# Designing a minibinder against Csm2

The target is Csm2 from Enterobacterales, a Cms protein of type III CRISPR systems. The site is a helical surface running from Leu65 to Arg83, joined by Arg44, Gln95 and Arg99. It mixes hydrophobic side chains with polar and charged ones, several of them arginines.

Target sequence: MTTLDYFKRQLHKPEATFFDDDAQKFAEQLAQYGKKGKPTQLRRFYDQLQQLEQRINGDEEKLALYLPEIRMISAHLAYAKGRELISDEFCQTMQNLIRSINTCQHLKNGRLFFEATLGFLRAIRRD

The starting design is an 89-residue minibinder that meets this surface with its helices 1 and 2.

Starting binder: DEEVEELYLEAIEALGVAFAKLGNEELAEKEFSMIIEYYRHYRGDPAFLEFLRRIIEAKRNGDIEAFEEALREFKERYREAEEELRRRQ

In silico complex, binder last:
Amino acid sequence: MTTLDYFKRQLHKPEATFFDDDAQKFAEQLAQYGKKGKPTQLRRFYDQLQQLEQRINGDEEKLALYLPEIRMISAHLAYAKGRELISDEFCQTMQNLIRSINTCQHLKNGRLFFEATLGFLRAIRRD
Amino acid sequence: DEEVEELYLEAIEALGVAFAKLGNEELAEKEFSMIIEYYRHYRGDPAFLEFLRRIIEAKRNGDIEAFEEALREFKERYREAEEELRRRQ
Repeated sequence: MTTLDYFKRQLHKPEATFFDDDAQKFAEQLAQYGKKGKPTQLRRFYDQLQQLEQRINGDEEKLALYLPEIRMISAHLAYAKGRELISDEFCQTMQNLIRSINTCQHLKNGRLFFEATLGFLRAIRRD
Repeated sequence: DEEVEELYLEAIEALGVAFAKLGNEELAEKEFSMIIEYYRHYRGDPAFLEFLRRIIEAKRNGDIEAFEEALREFKERYREAEEELRRRQ
């Protein structure tokens, strides 16, 4: 499955299930990979994305300026995968999400999807 | 320009893989920051594009020495570019 095409579509115009059923399925997949993806490690990636969204503040000219920083999160993901801190599947999925961000709307929807995923994952791990 | 962005993406991911093998996160973050600045100011420079291609090729070949050499030359070029900008002010 090419998750790049999925994110290109969903970040542009999310279906009703994107932030609910789909995020929950992704969280369930992450939970299956054992100890790769500690909460603090996943939070670092979310914080990087959230901080960029705050600086951009819905301004498409600023998004164009900060686009190289948004893309650089993909390098941080590759580093973490190479250190075995995150799973191959998490790395690839998030890299596809990052590659799909080209507008402020995409950035917001990508962050919200990641936030929903982390919320479901936290609920799963409390058991 | 789209081709330049594709090269940038592939190269920075290759850098992430290479720095993971070297195991120094602080150095990786410093180099990532430098590459963002060079991309922002010099993405049309043929030498920068050649640097990106060398990183990608080094990763494909598993050639750490080629990776380190390309990085060293990139850092020297970035330093030279900074000095040139200061002289123009």

All structures and changes in binding here come from computation, not experiment. Every mutation is in the binder, and each variant is built on and compared with the baseline, the best design so far.

## Facing the target's Leu65 and Arg71

Problem: How does Arg40Phe, in helix 2, fare?

Solution: It scores far below the baseline. Arg40 lies against the target's Leu65, hydrogen-bonds to its backbone and forms a salt bridge with the target's Glu69. With phenylalanine, no reliable binding arrangement emerges, probably because the ring can supply neither polar interaction.

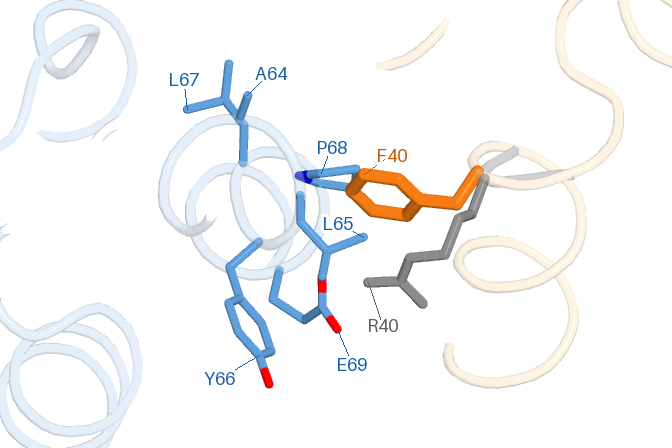
Arg40Phe, overlaid on the earlier pose near target Leu65 and Glu69, with the old side chain gray, the new one orange and target residues blue. The close-ups each come from a single predicted structure, whose polar contacts are dashed; only those that persist from model to model count as bonds in the text.

Problem: What does Leu9Gln do in helix 1?

Solution: Predicted binding is improved, and this variant becomes the baseline. Glutamine keeps leucine's contacts with the target's Arg71 and Arg99 and adds a hydrogen bond to its Ser74, so an amide seems better suited to this polar patch. Binder Glu13 also reaches target Gln95, while binder Glu5 loses its salt bridge to target Arg71.

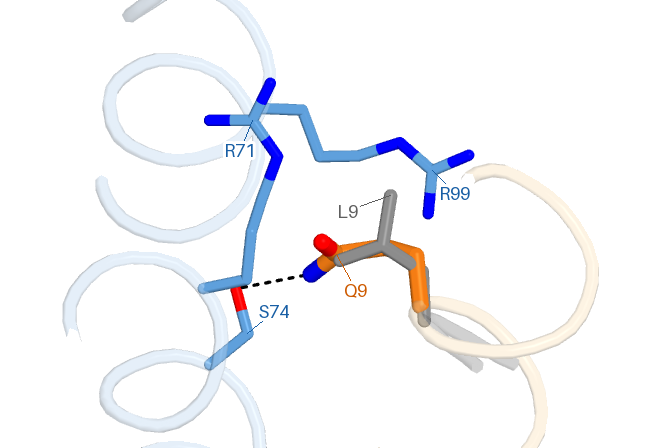
Leu9Gln with target Arg71, Ser74 and Arg99.

## Helix 2 beside the target's Tyr79

Problem: What follows from Ala28Phe?

Solution: It is predicted to be harmful. Alanine touches the target's Tyr79, and phenylalanine reaches its His76 as well. However, binder Phe32, Ile35 and Glu13 lose contact with target His76, Met72 and Gln95, respectively. The ring may displace its neighbors.

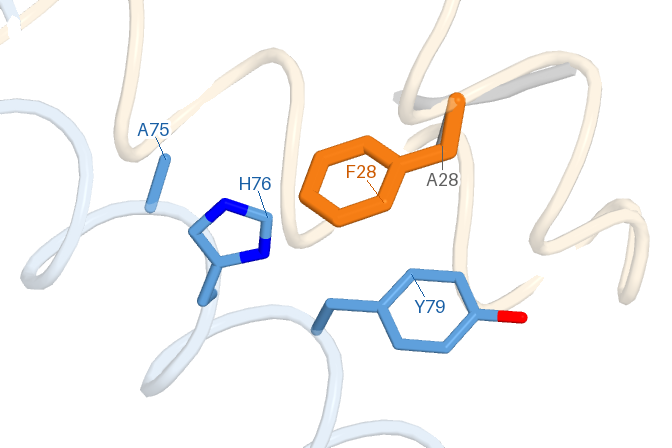
Ala28Phe with target Ala75, His76 and Tyr79.

Problem: How does the shorter acid of Glu25Asp compare?

Solution: Predicted binding is reduced. Both acids rest against the target's Tyr79, but the hydrogen bond to it moves from the binder's backbone to the aspartate side chain, which also pairs with target Arg83. Binder Ala20 loses its backbone hydrogen bond to that arginine, and binder Ile35 leaves target Met72. The new salt bridge apparently does not repay these losses.

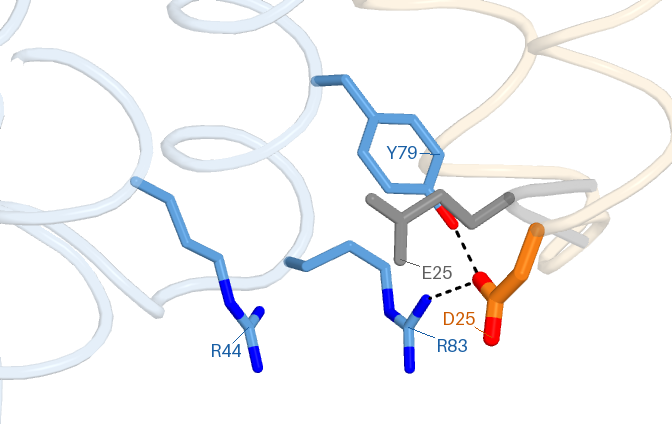
Glu25Asp with target Arg44, Tyr79 and Arg83.

## On and off the contact face

Problem: What is the effect of Ala18Leu + Ala81Leu, in helices 1 and 4?

Solution: The pair scores above the baseline and is carried forward alongside Gln9. Neither position makes lasting contact with the target, before or after, though binder Gln9 gains a hydrogen bond to target Arg71. The leucines may firm up the binder's own fold, but neither can be credited separately.

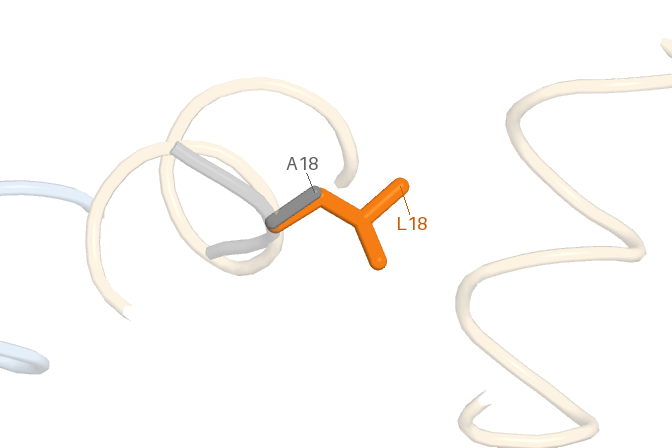
Ala18Leu, with no target residue near enough to show.

Problem: How does helix 1 take Ile12Tyr + Phe19Leu?

Solution: Predicted binding is greatly reduced. Position 12 still meets the target's Arg71 and Met72, and position 19 its Tyr79. Binder Tyr8, however, loses its hydrogen bond to the backbone of target Pro68 and its packing against target Pro68 and Arg71. New contacts from binder Glu5 to target Arg71 and from binder Phe32 to target Tyr79 do not compensate.

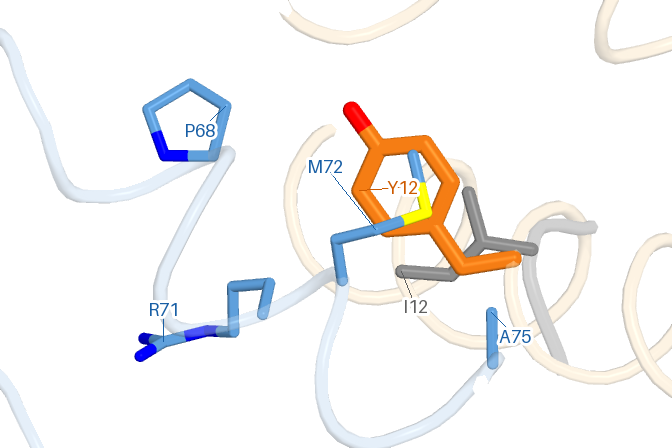
Ile12Tyr with target Pro68, Arg71, Met72 and Ala75.

## Around the target's Tyr79

Problem: With the two leucines in place, how does Ala28Phe fare?

Solution: It again scores below the baseline. Alanine only grazes the target's Tyr79, whereas the ring covers its Ala75, His76 and Tyr79. Binder Phe32 and Ile35 lose the same partners as before, and binder Tyr8 leaves target Arg71. Added bulk seems to cost the neighboring packing.

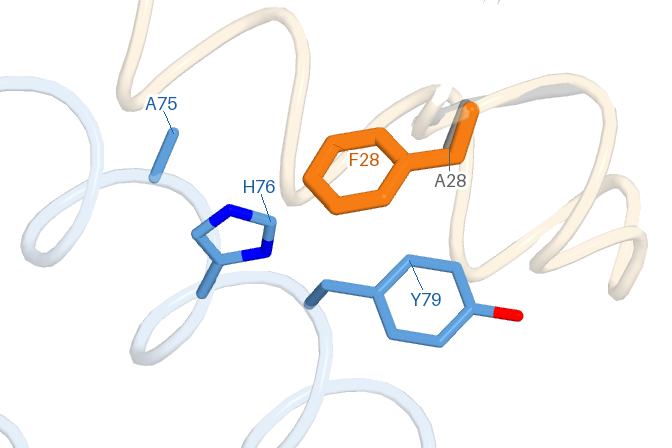
Ala28Phe with target Ala75, His76 and Tyr79.

Problem: And Glu25Asp on this baseline?

Solution: It is predicted to be very harmful. Here Glu25 forms a salt bridge with the target's Arg44. Aspartate keeps its hold on target Tyr79 but pairs with target Arg83 instead, perhaps being too short for Arg44. Binder Ala20 again loses its hydrogen bond, and binder Tyr8 and Glu13 lose contact with target Arg71 and Gln95, respectively.

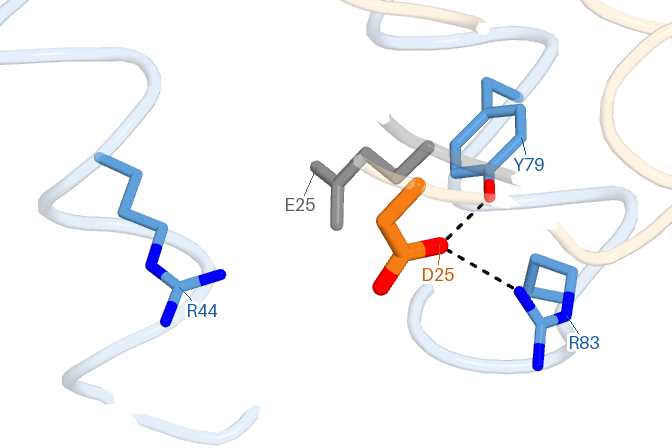
Glu25Asp with target Arg44, Tyr79 and Arg83.

Problem: What does Phe19Leu do alone?

Solution: Predicted binding is essentially unchanged, so the baseline stays. Leucine takes over the packing against the target's Tyr79, suggesting that an aromatic ring is optional. Binder Tyr8 loses contact with target Arg71 at no evident cost. This points to Ile12Tyr as the main liability in the earlier pair.

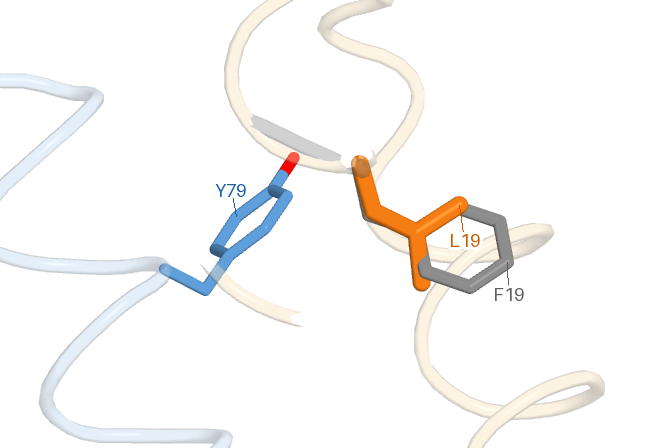
Phe19Leu with target Tyr79.

## From the target's Pro68 to Tyr79

Problem: What happens with Tyr39Asp, in helix 2?

Solution: The variant scores far below the baseline. Tyr39 rests on the target's Pro68, a common pairing of rings, and with aspartate the complex cannot be modelled reliably. A short acid presumably covers proline poorly and may be repelled by the target's neighboring Glu69.

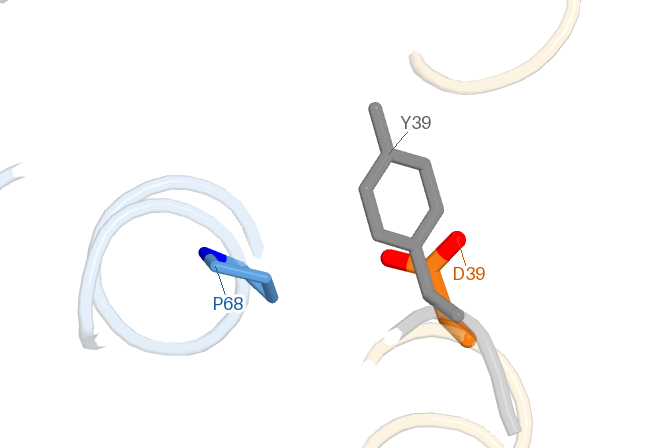
Tyr39Asp with target Pro68.

Problem: How does Phe19Pro compare?

Solution: Predicted binding is sharply reduced. Phenylalanine lies against the target's Tyr79, but the proline variant finds no convincing placement. Since leucine is tolerated, the likely causes are proline's short reach and its missing backbone NH, which can disrupt helix 1.

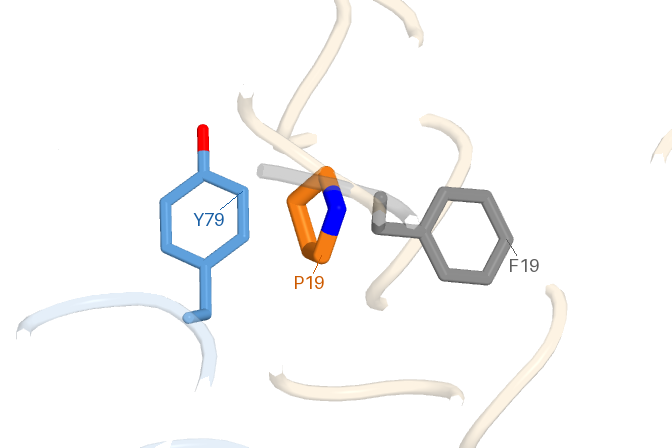
Phe19Pro, overlaid on the earlier pose, with target Tyr79.

Problem: What comes of Ile12Met?

Solution: It is predicted to be strongly harmful. Isoleucine touches the target's Arg71 and Met72, while methionine keeps only Met72. Binder Gln9 loses its hydrogen bond to target Arg71, and binder Glu13 its packing against target Ser74. Hydrophobicity alone seems insufficient.

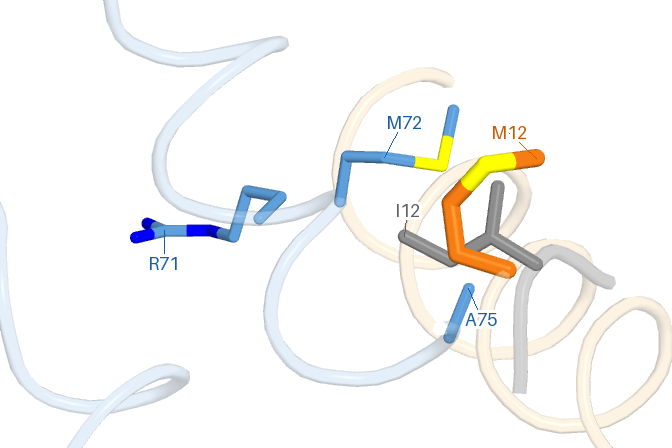
Ile12Met with target Arg71, Met72 and Ala75.

Problem: And Ile12Phe?

Solution: This too scores far below the baseline. Phenylalanine keeps both of isoleucine's target partners, but binder Tyr8 loses its hold on target Pro68 and Arg71, just as with tyrosine at 12. Together, the replacements suggest that isoleucine's compact, branched shape lets its neighbors sit properly.

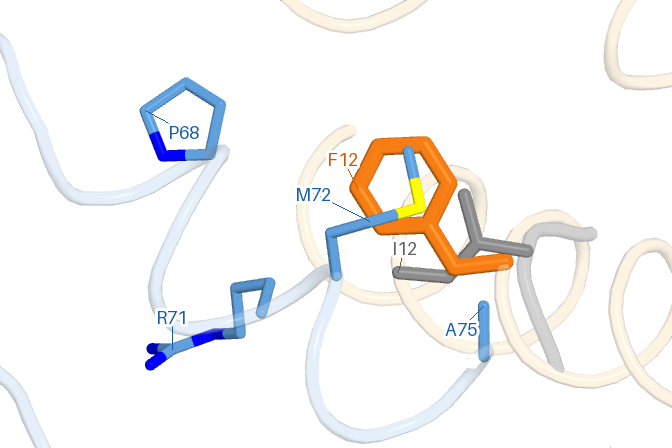
Ile12Phe with target Pro68, Arg71, Met72 and Ala75.

## Across helices 1 and 2

Problem: What does Glu25Asp + Glu31Val do in helix 2?

Solution: The pair is predicted to be harmless, but it does not replace the baseline. Asp25 again trades the target's Arg44 for its Arg83, and binder Ala20 loses its hydrogen bond. Compared with Glu25Asp alone, Val31 appears to offset the penalty. Position 31 has no stable target contact with either side chain, so the contacts do not explain how.

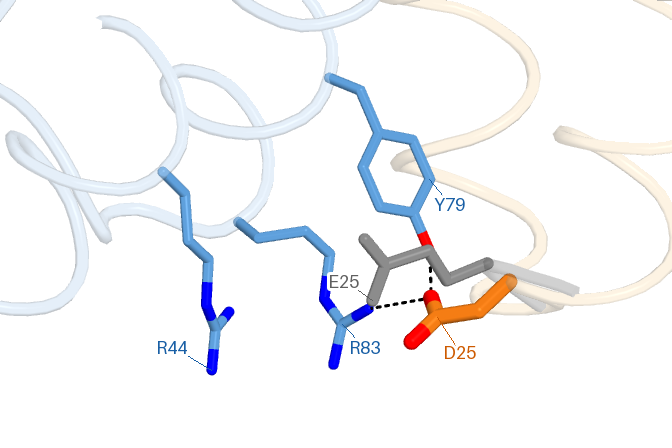
Glu25Asp with target Arg44, Tyr79 and Arg83.

Problem: How does Gly16Phe fare in helix 1?

Solution: Predicted binding is much reduced. Glycine lightly brushes the target's Ala75, Ala78 and Tyr79, and with phenylalanine no dependable complex is found. The helices probably approach too closely here to admit a ring.

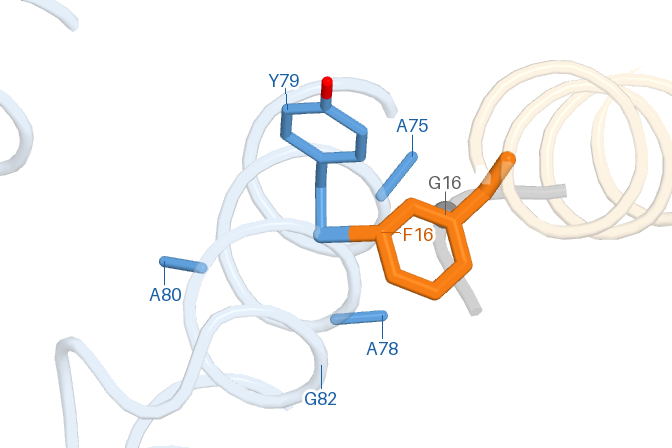
Gly16Phe with target Ala75, Ala78 and Tyr79.

Problem: What is the result of Arg40Lys?

Solution: It scores about level with the baseline, which is kept. Lysine preserves arginine's interactions with the target's Leu65 and Glu69 and also touches its Pro68, while binder Tyr8 leaves target Arg71. Set beside Arg40Phe, this suggests the position needs a long, positive hydrogen-bond donor.

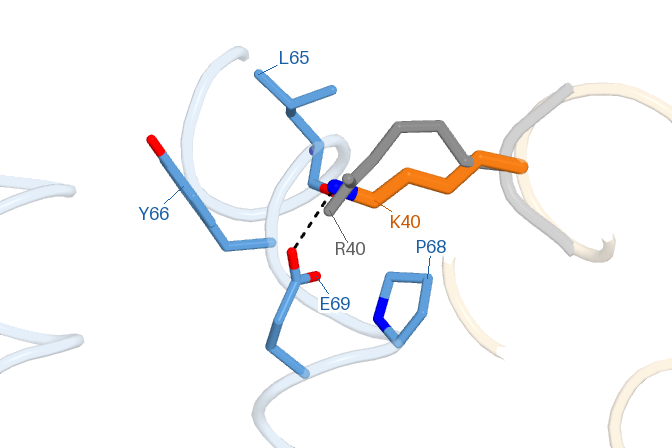
Arg40Lys with target Leu65, Pro68 and Glu69.

Problem: What does the charge reversal Glu29Arg do in helix 2?

Solution: Predicted binding is about unchanged, and the mutation is not kept. Glutamate only skims the target's His76. Arginine sits near the like-charged target Arg44, and binder Gln9 loses its hydrogen bond to target Arg71. A flexible side chain in so peripheral a position may soften the repulsion.

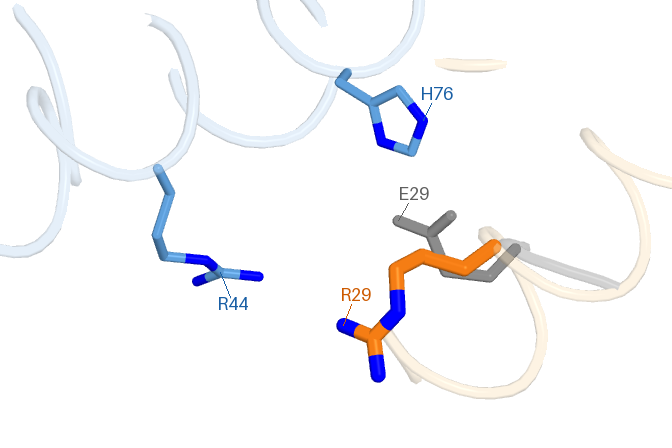
Glu29Arg with target Arg44 and His76.

Problem: How does Ala20Asp, in helix 1, compare?

Solution: It scores far below the baseline. Alanine nestles against the target's Tyr79, Gly82 and Arg83, with a backbone hydrogen bond to Arg83. Aspartate exchanges all this for a salt bridge to that arginine, and the binder shifts. Binder Gln9 now reaches target Gln95 and binder Ile12 reaches target Ala78 and Tyr79, but binder Tyr8 comes away from target Pro68 and Arg71. The niche seems too snug for a larger, charged group.

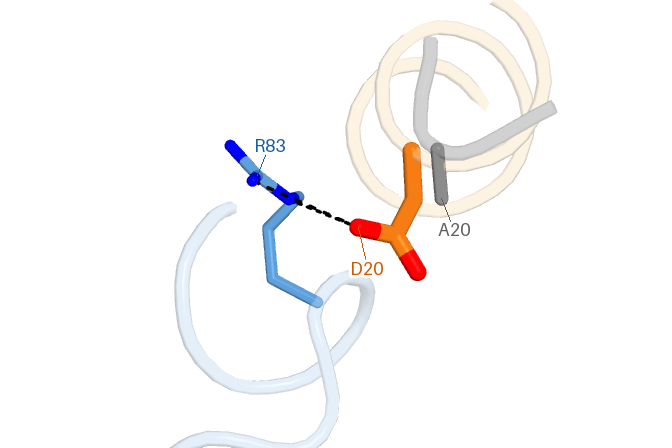
Ala20Asp with target Arg83, the old binder overlaid on the new pose.

Problem: What is the effect of Ala28Phe + Ile36Leu, in helix 2?

Solution: The pair is predicted to be harmful. Leu36 keeps isoleucine's contacts with the target's Pro68, Glu69 and Met72. Phe28 presses on target His76 and Tyr79, and binder Tyr8, Phe32 and Ile35 lose the same contacts as with Ala28Phe alone. Phe28 is therefore the likelier cause, though Leu36 is untested by itself.

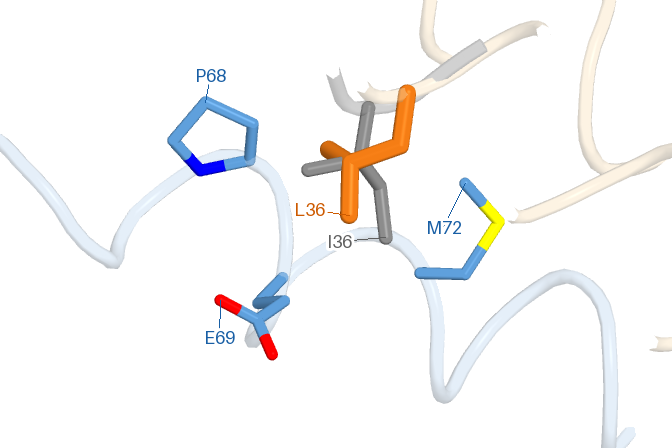
Ile36Leu with target Pro68, Glu69 and Met72.

## The whole interface

The best design carries Leu9Gln + Ala18Leu + Ala81Leu. It scores far above the start, and its interface is predicted with confidence.

Final binder: DEEVEELYQEAIEALGVLFAKLGNEELAEKEFSMIIEYYRHYRGDPAFLEFLRRIIEAKRNGDIEAFEEALREFKERYRELEEELRRRQ

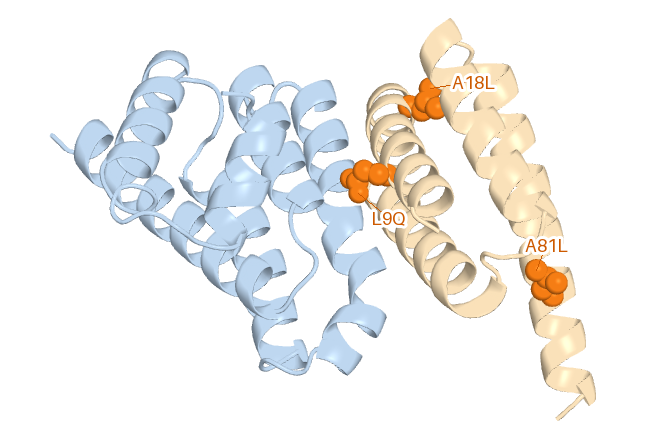
The final complex, with the target pale blue, the binder pale orange and the side chains that differ from the start as orange spheres.

## What this target wants

The predictions favor a hydrophobic core around the target's Pro68 and Met72, supplied by binder Tyr8, Ile12, Phe32, Ile35, Ile36 and Tyr39. Position 12 prefers isoleucine to methionine or an aromatic ring, and position 39 prefers its ring to aspartate. Near the target's Tyr79, they favor small binder residues at 16, 20 and 28, with phenylalanine or leucine at 19.

Around that core, they favor polar binder residues that reach their partners: Gln9 for target Arg71 and Ser74, Glu13 for target Arg99, Glu25 for target Arg44, and arginine or lysine at 40 for target Leu65 and Glu69. Binder position 29 tolerates either charge, and the leucine pair at 18 and 81 is favored despite lying off the interface.

They argue against phenylalanine at binder positions 16, 28 and 40, proline at 19, and aspartate at 20 or, unless accompanied by Val31, at 25. On this surface, a new contact is often predicted to cost more than it gains when it disturbs the existing ones.